Student: The target is an XRE family transcriptional regulator from Comamonadaceae: MPRVVANKPQPRDSASGKELERLQQAFGEHLRALRHDRLITIEQLAELAGLHPNYVGSVERGERNLSLFNIWRLAGGLEVSVSQLVETLPARVVKRVRRAG

The starting nanobody, numbered sequentially like the target, is: QVQLVESGGGLVQAGGSLRLSCAASGSILSKYLTGWYRQAPGKQRELVAAINKSGRIKYADSVKGRFTLSRDNAKNTVYLQMNSLKPEDTAVYYCNVDGGRTYWGQGTQVTVSS

A model of the two together, with the target as the first chain:
Amino acid sequence: MPRVVANKPQPRDSASGKELERLQQAFGEHLRALRHDRLITIEQLAELAGLHPNYVGSVERGERNLSLFNIWRLAGGLEVSVSQLVETLPARVVKRVRRAG
Amino acid sequence: QVQLVESGGGLVQAGGSLRLSCAASGSILSKYLTGWYRQAPGKQRELVAAINKSGRIKYADSVKGRFTLSRDNAKNTVYLQMNSLKPEDTAVYYCNVDGGRTYWGQGTQVTVSS
């Protein structure tokens, strides 16, 4: 029986799960746009970043919650800064506890 | 899902020309990195040419100046014009769409005789 090692975060509630999906989708779409702009295939980016092509593909499809280390490796592979790689991520809107006055 | 259909391959003498076409079943060619790969007998598949959504194009060094990639968004088709063909260009040519998943056509044979 094949064993699938899933490194999926388990959100604590449905709102956190939706936030995570939104974040992963936004990162993946931006990564793909940067990679396409540089005319680099998934296999080429994976080689430059030292990652497996299947992993890079899954990131672009919004299926991965990346470590800071892997974000840094992808930025290096694209020859962009980490800030450029994350610049399109949505701002998180949090429910504030308001104080009177 | 996505289907890619290549056409235009065949047998041609060295110095001749062929034009390959790849028609997609959806409006995906203008969204993703799209292009052509080739695989000669006993060799690994290699990139020939790719075009991104903004229209920028990359060619393998071995085909620069001889091959021209173009895209017709209205027909959802990409073309590879191959001029000054050499026996070394003999291969199966594959249309490819690279958008986080990789989609491949069935391939079209190009044979260049000396």
């Amino acid at each position: 029986m094949p064993r699938v090692v899933a490194n999926k975060p388990q959100p604590r509630d449905s709102a956190s799960g939706k936030e995570l999906e939104r974040l992963q989708q936004a990162f993946g779409e931006h990564l793909r746009a940067l990679r396409h702009d540089r005319l680099i295939t998934i296999e080429q980016l994976a080689e430059l970043a030292g990652l497996h092509p299947n992993y890079v593909g899954s990131v672009e499809r919004g299926e991965r919650n990346l470590s800071l280390f892997n974000i840094w490796r992808l930025a290096g592979g694209l020859e962009v800064s980490v800030s450029q790689l994350v610049e399109t991520l949505p701002a998180r809107v949090v429910k504030r506890v308001r104080r009177a006055g | 899902q996505v289907q890619l259909v290549e056409s235009g391959g065949g047998l041609v003498q060295a110095g001749g020309s062929l034009r390959l076409s790849c028609a997609a079943s959806g409006s995906i060619l203008s969204k993703y990195l799209t292009g052509w790969y080739r695989q000669a007998p006993g060799k690994q598949r290699e990139l020939v040419a790719a075009i991104n959504k903004s229209g920028r194009i990359k060619y393998a060094d071995s085909v620069k100046g001889r091959f021209t990639l173009s895209r017709d968004n209205a027909k959802n088709t990409v073309y590879l014009q191959m001029n000054s063909l050499k026996p070394e260009d003999t291969a199966v040519y594959y249309c490819n769409v690279d958008g986080g998943r990789t989609y491949w056509g069935q391939g079209t044979q190009v044979t260049v005789s000396s």

Tutor: Every structure and outcome here is computed rather than measured.

Student: The first mutant has valine in place of Leu33, serine in place of Asp98 and tyrosine in place of Arg101. On the target, these original residues respectively pack against His36 and Leu39, form a salt bridge with Arg35, and touch Arg61. Does this weaken or strengthen binding?

Tutor: It weakens predicted binding, so the starting design remains the template, our best so far. No reliable pose emerges to explain why.

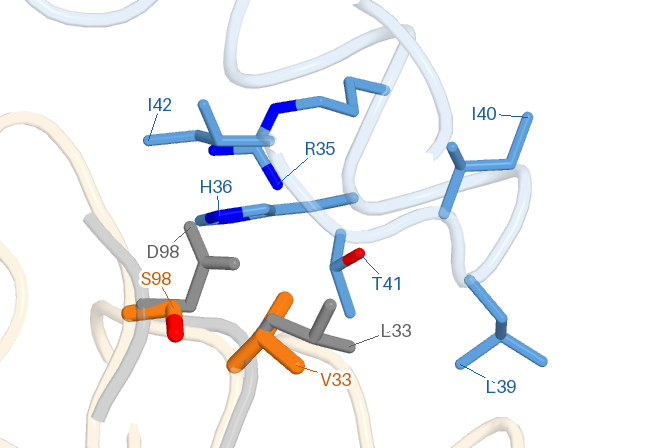
Valine at 33 and serine at 98, overlaid on the template's pose near target Arg35, His36 and Leu39, with old side chains gray, new ones orange and target residues blue. These views use one predicted model apiece and draw its polar contacts as dashes; the text follows the consensus of the predictions, so the two can differ.

Student: Binder Gly100 hydrogen-bonds through its backbone to target Arg61. What does isoleucine in place of Gly100 do, with leucine in place of Asp98?

Tutor: The modelled interaction loosens, and the pose is uncertain. Leucine cannot keep the salt bridge, which may contribute.

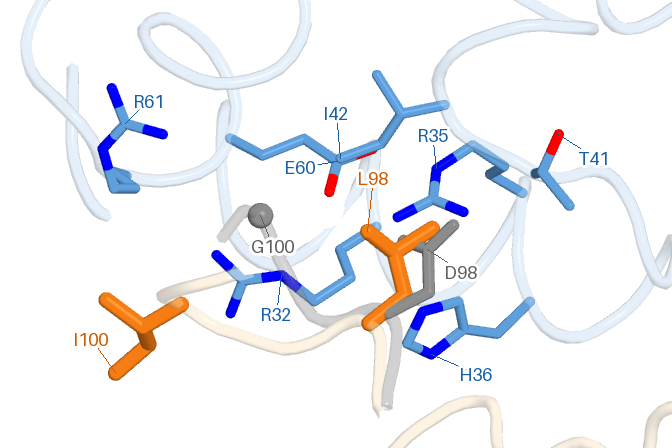
Leucine at 98 and isoleucine at 100, overlaid on the template's pose near target Arg35 and Arg61.

Student: Binder Gly99's backbone bonds to target Arg32. Does tryptophan in place of Gly99, with glutamine in place of Asp98, strengthen the hold?

Tutor: No, predicted binding gets weaker. The contacts are unresolved, though tryptophan might crowd this binder loop, CDR3.

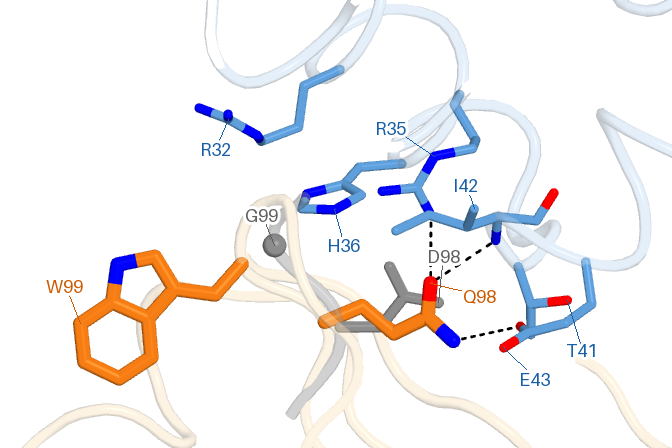
Glutamine at 98 and tryptophan at 99, with target Arg32, Arg35 and His36.

Student: At positions touching target Leu39 and Arg61, characterise valine in place of Leu33, arginine in place of Gly100 and lysine in place of Arg101.

Tutor: Impaired binding is predicted, without a dependable placement. Extra positive charge near target Arg61 may be unwelcome.

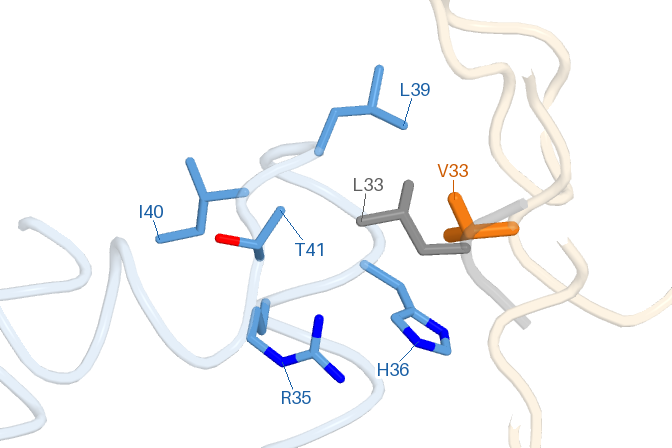
Valine at 33, with target His36, Leu39 and Ile40.

Student: Binder Leu33 and Asp98 both touch target Thr41. Does valine in place of Leu33, with isoleucine in place of Asp98, weaken or strengthen binding?

Tutor: It weakens computed binding and leaves the pose unsettled. Losing the polar side chain at 98 is one possible cause.

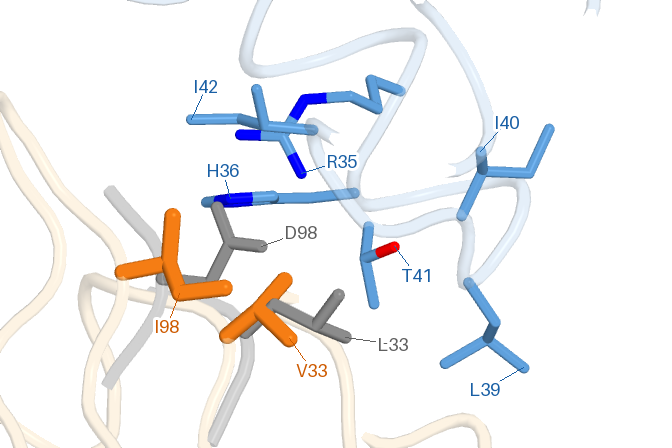
Isoleucine at 98 and valine at 33, overlaid on the template's pose near target Arg35 and Thr41.

Student: Binder Lys31 grazes target His36, while the CDR3 glycines bond to target arginines. What do histidine in place of Lys31, isoleucine in place of Gly99 and arginine in place of Gly100 do?

Tutor: They loosen the predicted interaction. No clear pose results, but replacing both glycines could restrict how the loop bends.

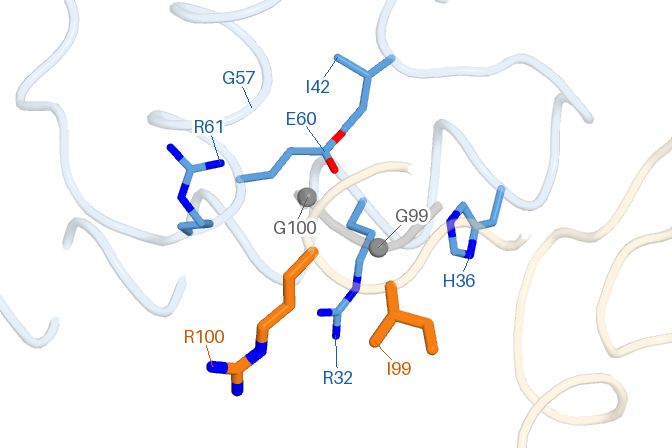
Arginine at 100 and isoleucine at 99, with target Arg32, Glu60 and Arg61.

Student: Binder Tyr32 rests against target Arg32 and His36. Do phenylalanine in place of Tyr32, asparagine in place of Gly99 and valine in place of Gly100 strengthen the hold?

Tutor: No, weaker binding is expected. Both glycines are again gone, but there are no trustworthy contacts to identify a cause.

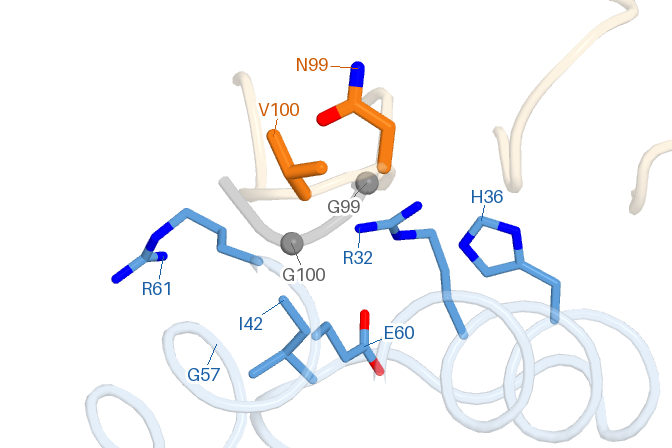
Valine at 100 and asparagine at 99, with target Arg32 and Arg61.

Student: Binder Asn52 bonds to target His36's backbone and, like Leu33, touches target Leu39. Characterise glutamine in place of Leu33 with histidine in place of Asn52.

Tutor: Predicted binding is impaired, with the placement in doubt. Polar glutamine may suit that hydrophobic target leucine poorly.

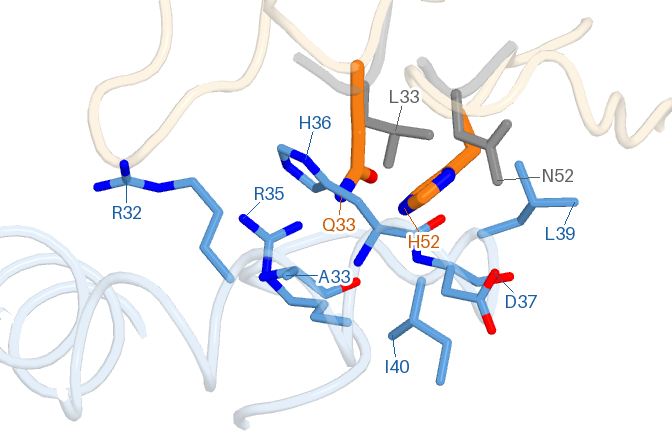
Glutamine at 33 and histidine at 52, overlaid on the template's pose near target His36 and Leu39.

Student: Binder Thr102 has no steady target contact, whereas Asp98 has its salt bridge. Does serine in place of Asp98, with aspartate in place of Thr102, weaken or strengthen binding?

Tutor: It greatly strengthens predicted binding, and this mutant becomes the template. Binder Ser98 hydrogen-bonds to target Arg35 and the backbone of Ile42. Binder Asp102 bonds to the backbone of target Ile42 and Glu43. Aspartate suits the exposed amides at the start of a helix, which may outweigh repulsion from Glu43, though neither change is tested alone.

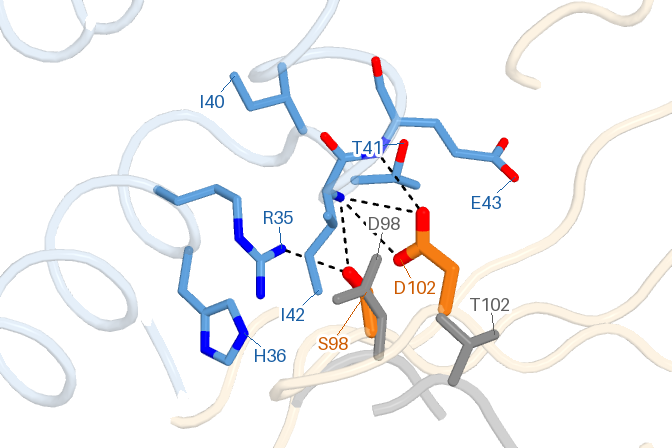
Serine at 98 and aspartate at 102, with target Arg35, Ile42 and Glu43.

Student: Binder Arg56 bonds to target Asp37's backbone, Leu33 touches target Ile40, and Gly100 now bonds to target Glu60 and Arg61. What do valine in place of Leu33, lysine in place of Arg56 and asparagine in place of Gly100 do?

Tutor: Nothing notable; the modelled interaction holds and the template stays. Lysine adds a salt bridge with target Asp37 and asparagine packs against Arg61, but contacts with Ile40 and Glu60 disappear. Gains and losses may cancel.

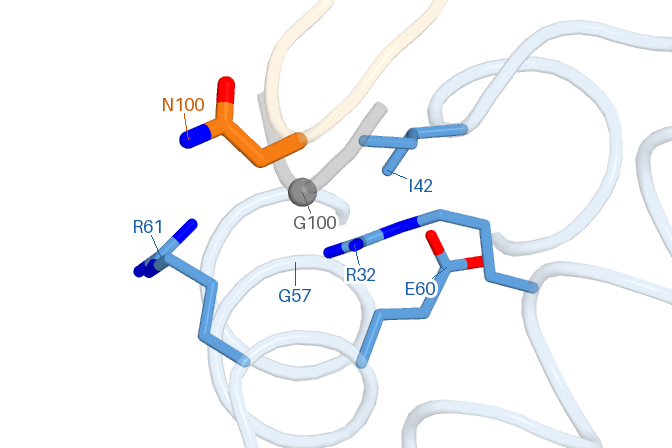
Asparagine at 100, with target Glu60 and Arg61.

Student: Binder Asn52 still bonds to target His36, while Gly99 now only brushes the target. Do arginine in place of Asn52 and histidine in place of Gly99 strengthen the hold?

Tutor: No, predicted binding gets weaker. Arginine pairs with target Asp37 and histidine touches target Arg32. However, binder positions 32, 33 and 52 all lose contacts with target His36, probably a greater cost.

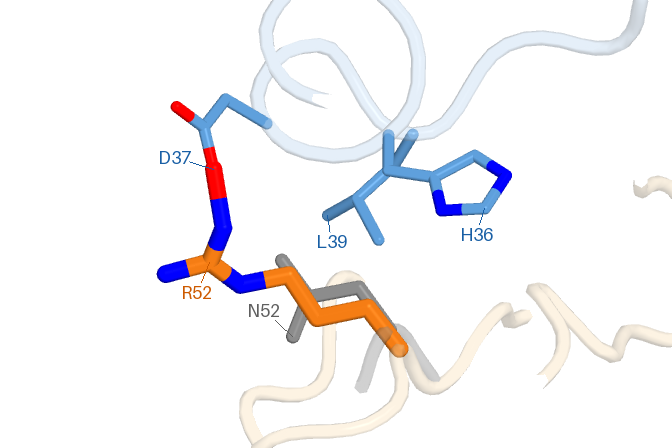
Arginine at 52, with target His36, Asp37 and Leu39.

Student: Binder Ile57 skims target Leu39. Characterise leucine in place of Ile57, with asparagine in place of Gly99.

Tutor: Computed binding is essentially unchanged, so the template stays. Leucine remains peripheral. Asparagine's backbone bonds to target Arg32, perhaps offsetting bonds lost to Arg35 and His36.

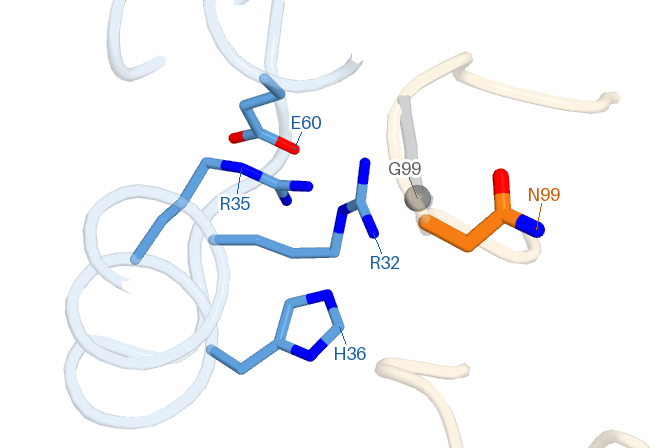
Asparagine at 99, with target Arg32, Arg35 and His36.

Student: Binder Asn96 lightly touches target Thr41, and Arg101 lies against target Arg61. Does threonine in place of Asn96, with glutamine in place of Arg101, weaken or strengthen binding?

Tutor: It sharply weakens predicted binding. Threonine makes no lasting contact, and glutamine only grazes target Ile42. Packing against Arg61 may matter despite the like charges, although the change at 96 could also disturb the loop.

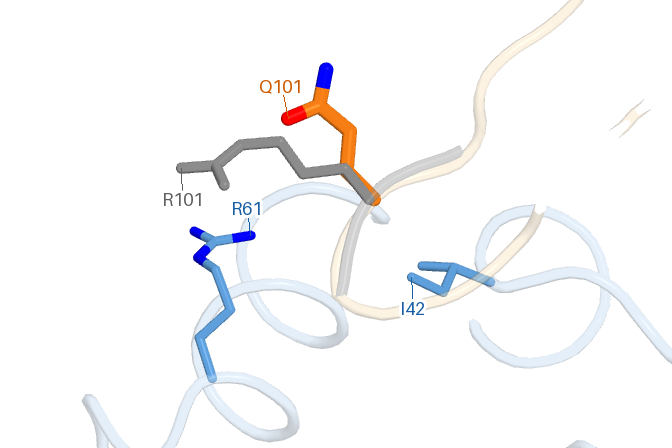
Glutamine at 101, with target Ile42 and Arg61.

Student: At the positions contacting target Asp37 and Arg61, what do lysine in place of Arg56, asparagine in place of Gly100 and tyrosine in place of Arg101 do?

Tutor: They tighten the predicted interaction, and all three enter the template. Lysine keeps the bond to target Asp37's backbone, while asparagine and tyrosine both pack against and hydrogen-bond to Arg61. Tyrosine plausibly helps by preserving packing without repulsion. The other two changes appear in an earlier neutral mutant, but its valine at 33 clouds the comparison.

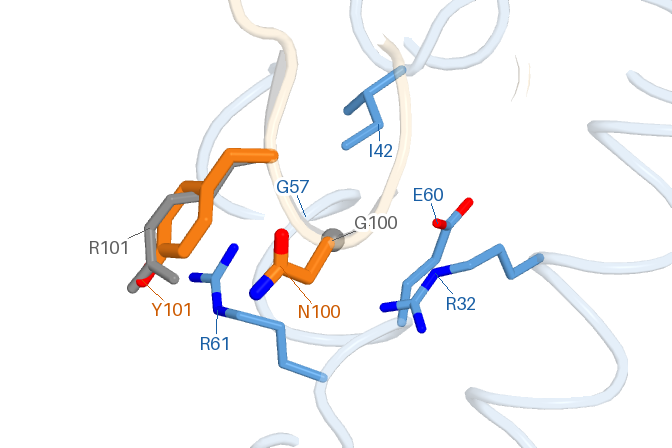
Asparagine at 100 and tyrosine at 101, with target Glu60 and Arg61.

Student: Binder Lys31 and Asn52 meet target His36, and Asn100 meets target Arg61. Do threonine in place of Lys31, tyrosine in place of Asn52 and phenylalanine in place of Asn100 strengthen the hold?

Tutor: No, predicted binding gets far weaker, with no credible pose. The rings may be too bulky for these sites.

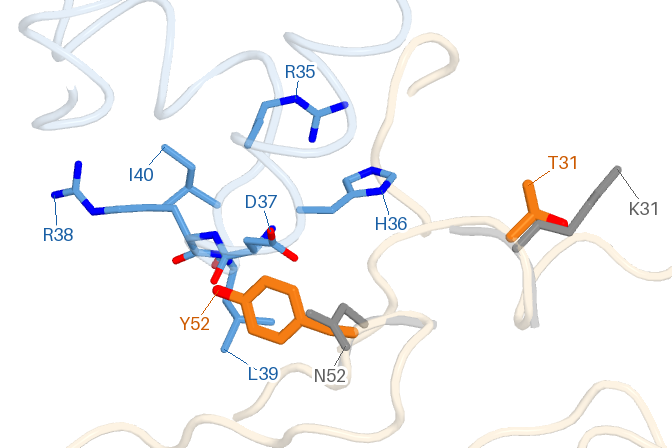
Tyrosine at 52 and threonine at 31, overlaid on the template's pose near target His36 and Leu39.

Student: Binder Leu33 sits against target His36, Leu39 and Ile40. Characterise isoleucine in place of Leu33, with aspartate in place of Lys31 and glutamate in place of Asn100.

Tutor: Severely impaired binding is predicted. Glutamate touches target Arg32 and Arg61, and aspartate stays marginal. Isoleucine loses target Ile40, and binder Ser98 and Gly99 lose bonds to target Ile42 and Arg32, suggesting a poorer fit that added negative charge cannot rescue.

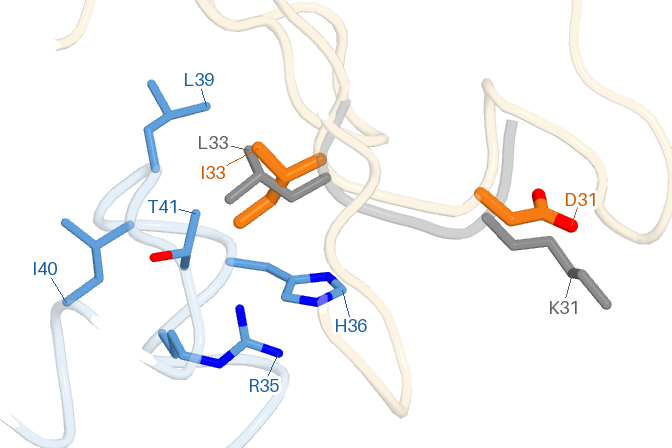
Isoleucine at 33 and aspartate at 31, with target His36, Leu39 and Ile40.

Student: Binder Ser98 and Asp102 both bond to target Ile42's backbone. Do phenylalanine in place of Ser98, lysine in place of Asn100 and glutamate in place of Asp102 weaken or strengthen binding?

Tutor: They greatly weaken modelled binding, and the pose becomes unreliable. Phenylalanine lacks serine's hydroxyl and glutamate is longer than aspartate, so those bonds may suffer.

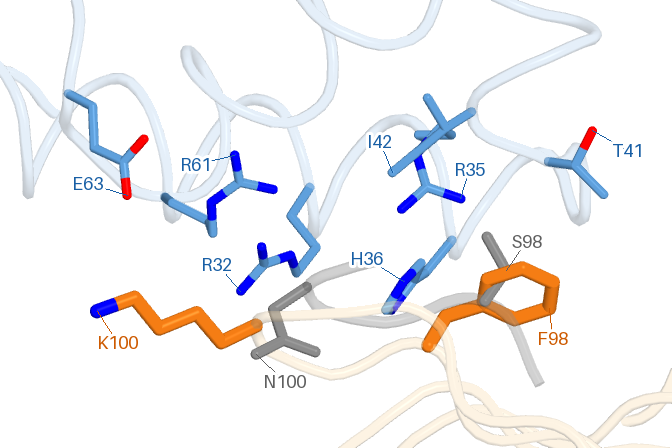
Phenylalanine at 98 and lysine at 100, with target Arg35, Ile42 and Arg61.

Student: Binder Ala50 just reaches target Leu39, which Leu33 also contacts, and Ser98 bonds to target Arg35. What do phenylalanine in place of Leu33, methionine in place of Ala50 and threonine in place of Ser98 do?

Tutor: The predicted interaction loosens drastically. Every change adds bulk, so crowding is plausible, but no firm pose confirms it.

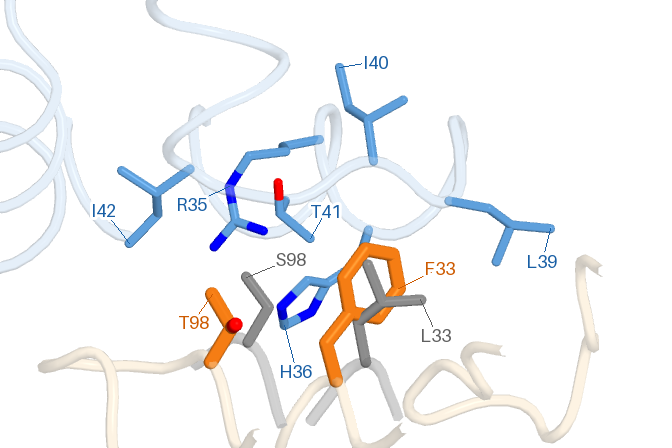
Threonine at 98 and phenylalanine at 33, with target Arg35, His36 and Leu39.

Student: Which design comes out best?

Tutor: The template carrying Lys56, Ser98, Asn100, Tyr101 and Asp102. It is predicted to bind far better than the start, with moderate confidence in its interface: QVQLVESGGGLVQAGGSLRLSCAASGSILSKYLTGWYRQAPGKQRELVAAINKSGKIKYADSVKGRFTLSRDNAKNTVYLQMNSLKPEDTAVYYCNVSGNYDYWGQGTQVTVSS

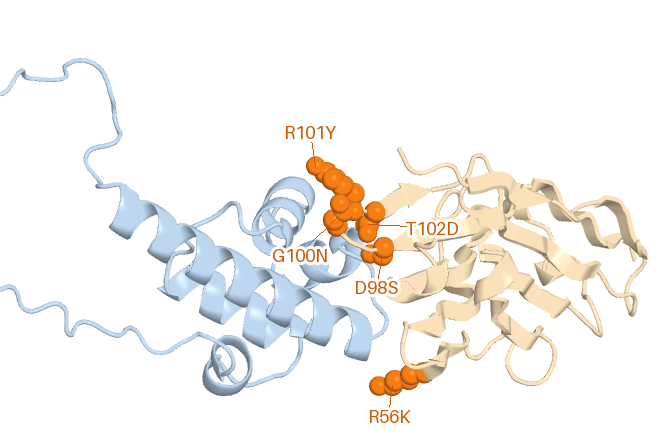
The final complex, with the target pale blue, the binder pale orange and side chains that differ from the start as orange spheres.

Student: What does this target want from a binder?

Tutor: The predictions favor short polar side chains in CDR3: serine at 98 for target Arg35 and the Ile42 backbone, together with aspartate at 102 for the Ile42 and Glu43 backbone. Against target Arg61, they favor neutral partners that pack and hydrogen-bond, asparagine at 100 and tyrosine at 101. Context matters, since Ser98 and Tyr101 also occur in a poorer mutant with valine at 33 and no Asp102.

Around target His36, Asp37 and Leu39, they favor leucine at 33, asparagine at 52 and lysine or arginine at 56. Binder Lys58 adds packing against Leu39, Tyr37 bonds to target Gln44, and Gly99's backbone bonds to target Arg32 and Arg35.

With the caution that every mutant combines changes, the predictions argue against large hydrophobic residues at 98 to 100, bulky replacements at 33 or 52, and trading away contacts with target His36 for a new salt bridge.